# Side-chain substitutions in a minibinder against a Listeria MmcQ/YjbR family protein

Target, an MmcQ/YjbR family DNA-binding protein from Listeria (possibly one domain of it): MSEAFAWIRKEISELPGVEYSFKEEWQADRYHVLDQLMVMRGTDNEGCQILTLKCDAEKSEQLRAENPAIVPGYYMNKRVWISVLLEQESNQTLIIALIQHAYTEAKNKLPKYKQAQLETFD

Starting minibinder, 64 residues: SYKEVVEILEKILTILFIIPKRVPGLSRKQKDKVIDLIAIANDAQDEAQVKAREEEEKRLKNNQ

Predicted starting complex, target first:
Amino acid sequence: MSEAFAWIRKEISELPGVEYSFKEEWQADRYHVLDQLMVMRGTDNEGCQILTLKCDAEKSEQLRAENPAIVPGYYMNKRVWISVLLEQESNQTLIIALIQHAYTEAKNKLPKYKQAQLETFD
Amino acid sequence: SYKEVVEILEKILTILFIIPKRVPGLSRKQKDKVIDLIAIANDAQDEAQVKAREEEEKRLKNNQ
């Protein structure tokens, strides 16, 4: 991905328990908190740069109603995933908040003892 | 094993991601159906990863 968005990988990778992988065949960055996918970064089917994040369904509806650059998650379950069209929306404060939200949503899918382990690690 | 299911789904996802970009002659509706299949496969892989974790935890417990 371009250098202009390198800060996104850094921000996601600093969250406890997050592991990064790159899928060369898809040209996509993937971020898991343990076994839970939380964020994928790549392009949509037309080549546009997207950041796809797990999102609460009610928050997803609100965000998409308020921001035309936030759309139903491309390639993912559209009820609980959103995609940010990075060429139209690149506000760092907003994107960091969405990353933190995605981390919380994915972490909540883990068994509670795994959630507690994340809180005790750096 | 569910670890093998995760690996198989990864290969299926790779093929599905290529189809709407590289296969000529697909209508927009056919491309949209492939995109829907990608979403289904991603959900299935997430479930398989949880079950693979459960299998690994059981294996480690049995080695204690």
């Amino acid at each position: 991905m371009s250098e202009a968005f390198a800060w996104i990988r850094k921000e996601i990778s600093e969250l406890p328990g997050v592991e990064y992988s790159f899928k060369e065949e898809w040209q996509a960055d993937r971020y898991h908190v343990l076994d839970q996918l939380m964020v994928m970064r790549g392009t949509d089917n037309e080549g546009c740069q997207i950041l796809t994040l797990k999102c609460d369904a009610e928050k997803s509806e609100q965000l998409r109603a308020e921001n035309p650059a936030i759309v139903p998650g491309y390639y993912m379950n559209k009820r609980v995933w959103i995609s940010v069209l990075l060429e139209q929306e690149s506000n760092q404060t907003l994107i960091i908040a969405l990353i933190q939200h995605a981390y919380t949503e994915a972490k909540n899918k883990l068994p509670k003892y795994k959630q507690a382990q994340l809180e005790t690690f750096d | 094993s569910y670890k093998e299911v995760v690996e198989i789904l990864e290969k299926i996802l790779t093929i599905l991601f290529i189809i709407p970009k590289r296969v000529p002659g697909l209508s927009r509706k056919q491309k949209d159906k492939v995109i829907d299949l990608i979403a289904i496969a991603n959900d299935a892989q997430d479930e398989a990863q949880v079950k693979a974790r459960e299998e690994e935890e059981k294996r480690l417990k049995n080695n204690q």

Binder helix 1 lay against the target's K23, E25, W26 and R30 and reached N45 and Y75. Helix 2 ran along the target's loop from Y74 to N77, then on to D35, P111 and Y113. Every structure and binding outcome here came from prediction, and nothing was measured.

Each design was made from, and compared with, the best one so far, called the baseline. Substitutions always refer to binder residues.

## 1. L13R/A39S

Predicted binding was weaker with L13R/A39S. L13 in helix 1 had packed against the target's W26, and A39 in helix 2 against its M76. The variant could not be placed reliably on the target. Both substitutions made a nonpolar contact more polar, which may have been costly, but their effects could not be separated.

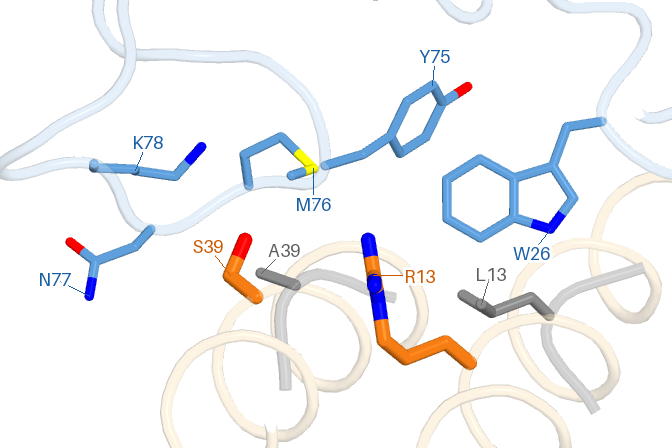
A39S and L13R near target W26, Y75, M76, N77 and K78, with old side chains in gray, new ones in orange and target residues in blue. The close-ups each come from a single predicted structure, whose polar contacts are dashed; the text counts only contacts that most of the models share.

## 2. L13I/K21V

L13I/K21V, both in helix 1, left predicted binding essentially unchanged. Isoleucine, an aliphatic residue of the same size as leucine, still packed against target W26. K21 had only grazed the target's T43, N45 and Y75, so little seemed lost when valine made no consistent contact. The starting design remained the baseline.

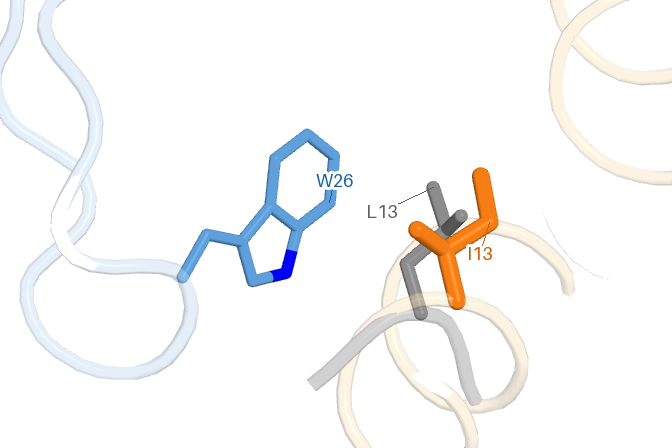
L13I beside target W26.

## 3. A39W

A39W in helix 2 was predicted to be very damaging. Alanine had rested against target M76, whereas the tryptophan variant had no dependable bound structure. A likely explanation is that the helix sat too close to the target's loop to admit an indole ring.

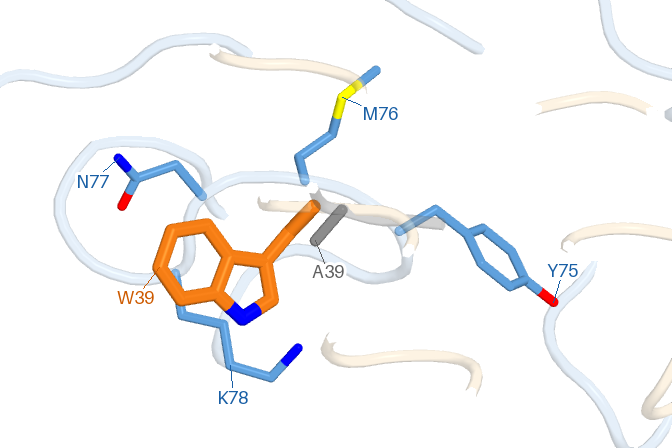
A39W with target Y75, M76, N77 and K78.

## 4. N42M

With N42M, predicted binding was much stronger. This helix 2 asparagine had hydrogen-bonded to the backbone of target Y75 and packed against M76. Methionine gave up the hydrogen bond, kept M76 and also reached target W26. A flexible, nonpolar chain linking two hydrophobic residues was apparently worth more than the polar bond. N42M was carried into the new baseline.

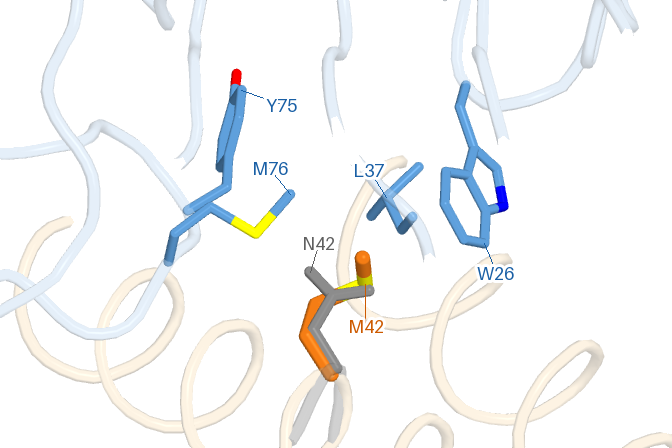
N42M among target W26, L37, Y75 and M76.

## 5. F17L

F17L was predicted to weaken binding sharply. Leucine at this helix 1 position touched the same target residues as phenylalanine, W26 and Y75. Elsewhere, binder M42 gained contact with target M40, while binder R28 lost its salt bridge to target E46 and binder R53 its packing on target P111. The local contacts did not explain so large a drop, though a broad, flat ring may fit the two aromatics better than a branched chain.

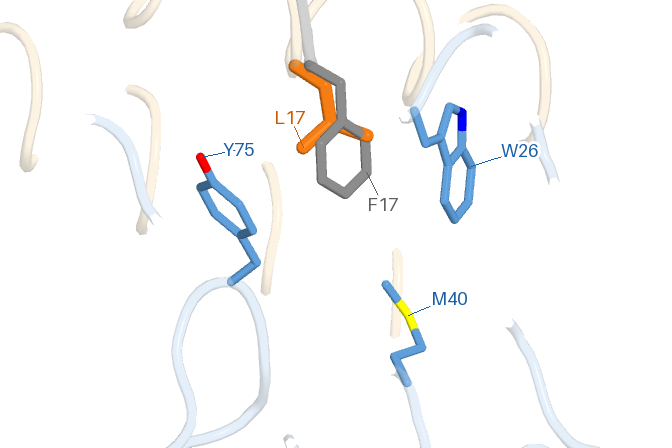
F17L with target W26, M40 and Y75.

## 6. D43S

D43S in helix 2 was predicted to be tolerated. Aspartate had packed against target N77 and hydrogen-bonded to it, while the shorter serine hardly reached it. That polar contact therefore seemed to contribute little, perhaps because water could replace it. The baseline kept D43.

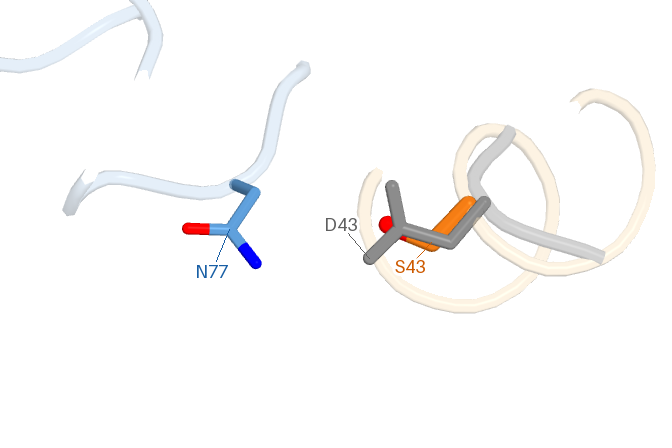
D43S next to target N77.

## 7. R53K

Predicted binding was reduced by R53K, further along helix 2. Like arginine, lysine packed against target D35 and P111 and formed a salt bridge with D35. However, its positive charge also came close to target K114. That repulsion may explain the loss, which occurred despite a new salt bridge between binder D46 and target K109.

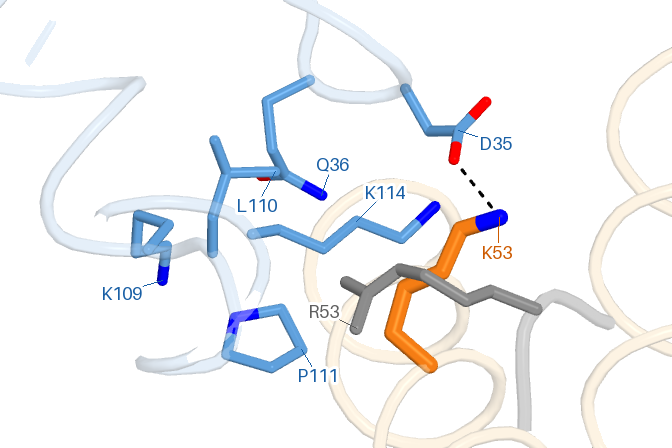
R53K with target D35, Q36, K109, L110, P111 and K114.

## 8. I35M/Q49K

The helix 2 pair I35M/Q49K gave weaker predicted binding. Methionine retained isoleucine's packing against target Y74 and Y75. Q49 had packed against target D35, and lysine instead hydrogen-bonded to that residue's backbone. Binder E10 also lost contact with target W26. Two more flexible side chains may have cost more to hold in place, but the contacts gave no clear cause, and neither substitution was tested alone.

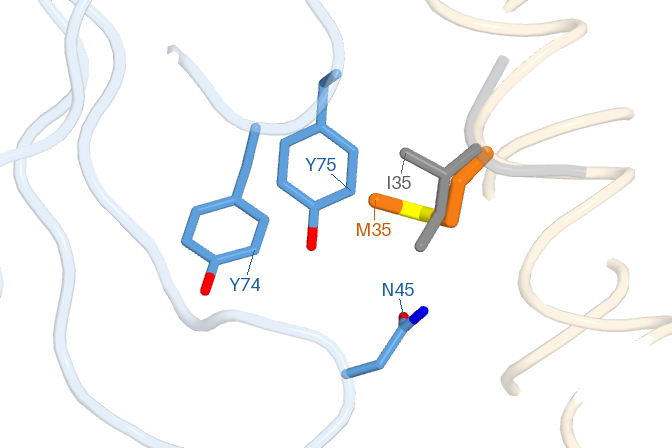
I35M near target N45, Y74 and Y75.

## 9. L13F

L13F in helix 1 greatly reduced predicted binding. Leucine's packing against target W26 gave way to a complex that could not be modelled with confidence. Since isoleucine had been accommodated in design 2, the trouble was probably the bulk or rigid shape of the ring. An aromatic neighbor on the target does not guarantee room for stacking.

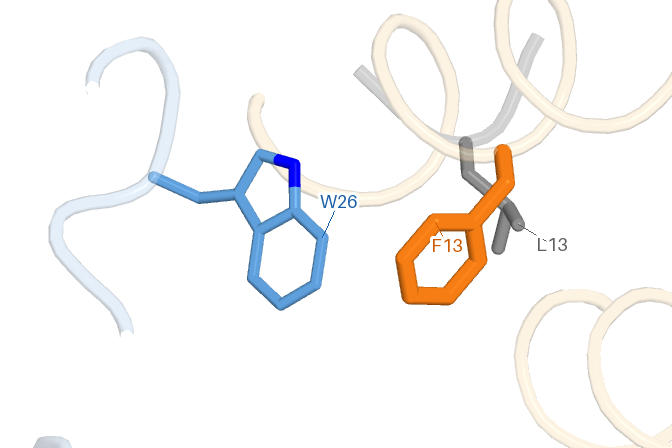
L13F beside target W26.

## 10. R28Y

Predicted binding was far weaker with R28Y, near the start of helix 2. Arginine had formed a salt bridge with target E46, which a neutral tyrosine cannot make. No trustworthy binding arrangement emerged, so it was unclear whether the lost charge or the added ring mattered more.

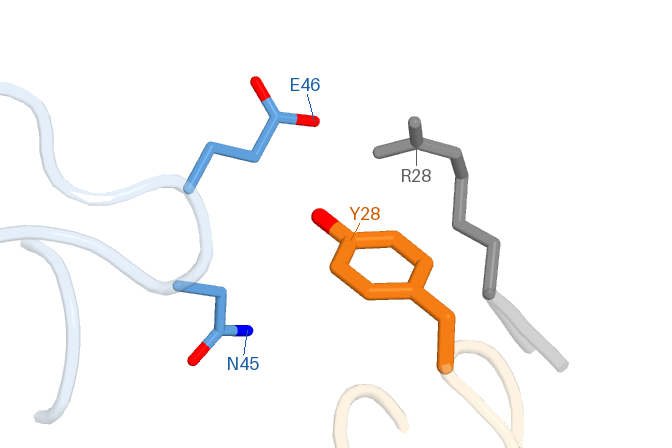
R28Y near target N45 and E46.

## 11. T14S

T14S made no appreciable difference to predicted binding. Serine kept both interactions of this helix 1 threonine, packing against target E25 and hydrogen-bonding to W26, although binder E10 lost its contact with W26. Threonine's methyl group thus appeared dispensable. The baseline stayed as it was.

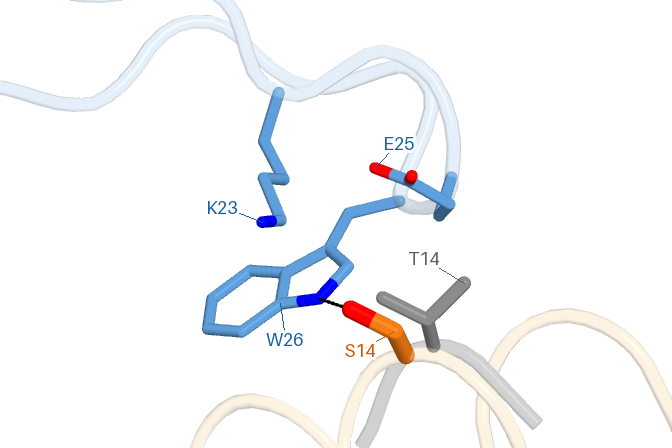
T14S with target K23, E25 and W26.

## 12. A39L

A39L was predicted to weaken binding severely. As with tryptophan, replacing the helix 2 alanine that lay against target M76 left no convincing model of the complex. Leucine is nonpolar and favors helices, so size was the likeliest problem.

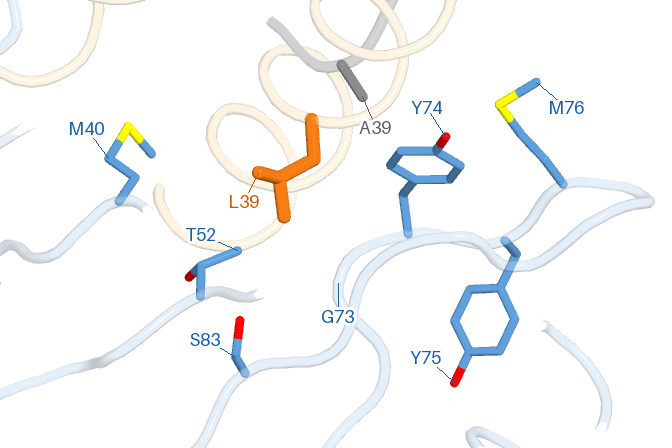
A39L with target M40, T52, G73, Y74, Y75, M76 and S83.

## 13. T14D

T14D was predicted to be advantageous. Aspartate preserved this helix 1 position's packing against target E25 and its hydrogen bond to W26, and added a salt bridge with target K23. It also brought a negative charge near E25, but the new attraction apparently outweighed that. This fitted the serine result, in which merely keeping the old contacts gained nothing. T14D joined N42M in the baseline.

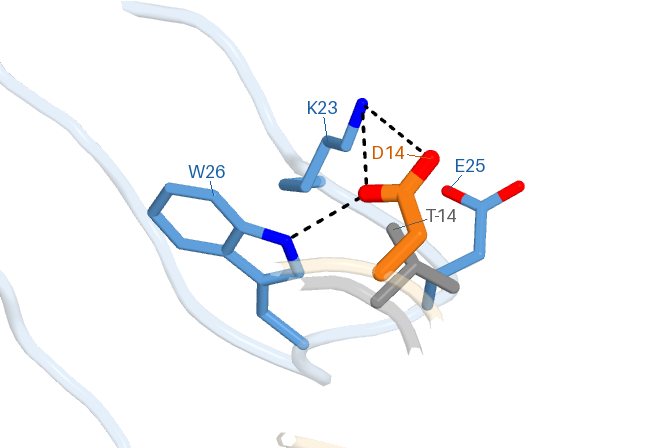
T14D with target K23, E25 and W26.

## 14. L13K/I18V

With L13K/I18V in helix 1, predicted binding was weaker. Lysine still packed against target W26, and valine, like isoleucine, only brushed target E25. Binder E10 lost its packing against target K23, and binder R53 its packing against target D35. A charged chain may cover W26 less well than leucine, in line with design 1, but both designs carried a second substitution that could share the blame.

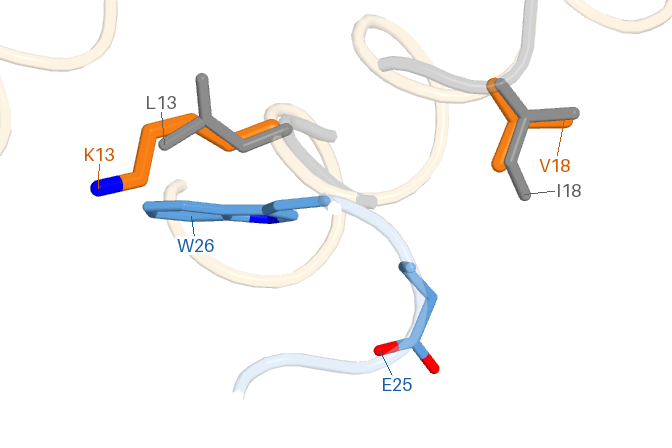
L13K and I18V near target E25 and W26.

## 15. R53N

Predicted binding was improved by R53N in helix 2. Arginine had packed against target D35 and P111, with a salt bridge to D35. Asparagine hydrogen-bonded to both D35 and target K114, and packed against P111 and K114. An amide can donate and accept hydrogen bonds, so it plausibly suited these oppositely charged neighbors better than either arginine or lysine.

Other contacts shifted too. Binder L60 gained packing on target Y113, while binder E57 lost its hydrogen bond to that tyrosine, and binder E10 and P20 lost packing on target K23 and N45, respectively. R53N was added to the baseline.

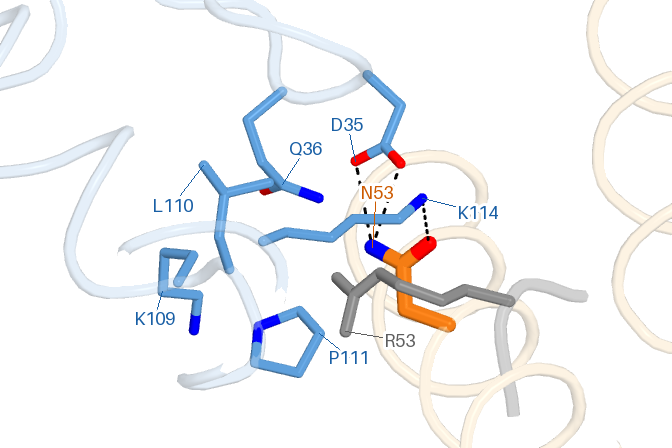
R53N with target D35, Q36, K109, L110, P111 and K114.

## 16. P20L/D46Q

P20L/D46Q was predicted to strengthen binding. In helix 1, proline had made only glancing contact with target N45, whereas leucine packed against N45 and Y75. In helix 2, aspartate had scarcely reached target L37, K54 and W81, whereas the longer glutamine packed against W81 and hydrogen-bonded to it. Binder M42 also gained contact with target M40. Both substitutions turned marginal contacts into closer ones, so either or both could have been responsible. The pair was carried forward.

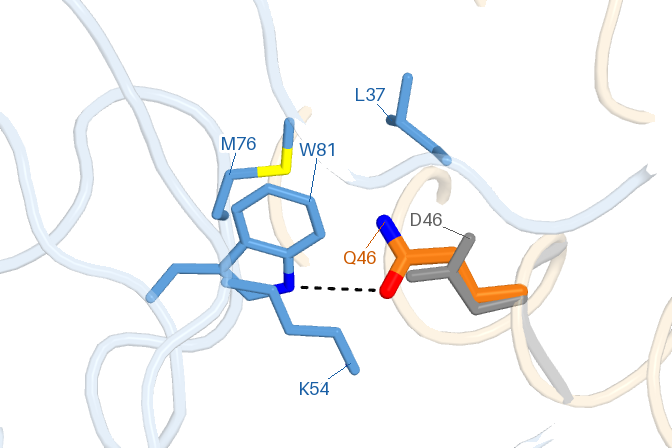
D46Q with target L37, K54, M76 and W81.

## What the predictions favor

The best design overall carried T14D/P20L/N42M/D46Q/R53N. Its interface was modelled with confidence, and its predicted binding was much stronger than that of the starting design.

Final sequence: SYKEVVEILEKILDILFIILKRVPGLSRKQKDKVIDLIAIAMDAQQEAQVKANEEEEKRLKNNQ

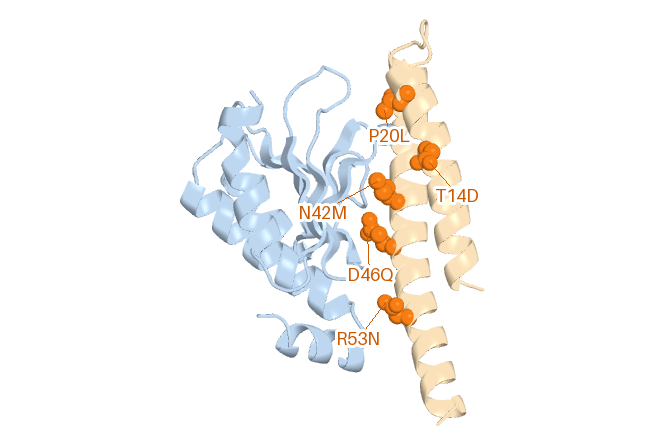
The final complex, with the target in pale blue, the binder in pale orange and side chains that differ from the start as orange spheres.

The predictions favored a closely fitted hydrophobic core over the target's W26, Y75 and M76. On the binder, that meant leucine or isoleucine at 13, phenylalanine at 17, alanine at 39 and methionine at 42, with I35 and I38 also against Y75. Leucine at 20 and glutamine at 46, favored as a pair, extended the contact to target N45 and W81.

Around this core, the predictions favored polar groups matched to their surroundings: aspartate at binder position 14 for target K23 and W26, and asparagine at 53 between target D35 and K114. Binder E10 paired with target K23 and R30, while binder E56, E57 and L60 met target Y113. Arginine was preferred to tyrosine at 28, although its salt bridge was not among the final contacts, and position 43 accepted serine.

The clearest things to avoid, by these predictions, were bulky residues at binder position 39, phenylalanine at 13, leucine at 17, tyrosine at 28 and lysine at 53. Positive charge at 13 was also suspect, though it was never tested alone.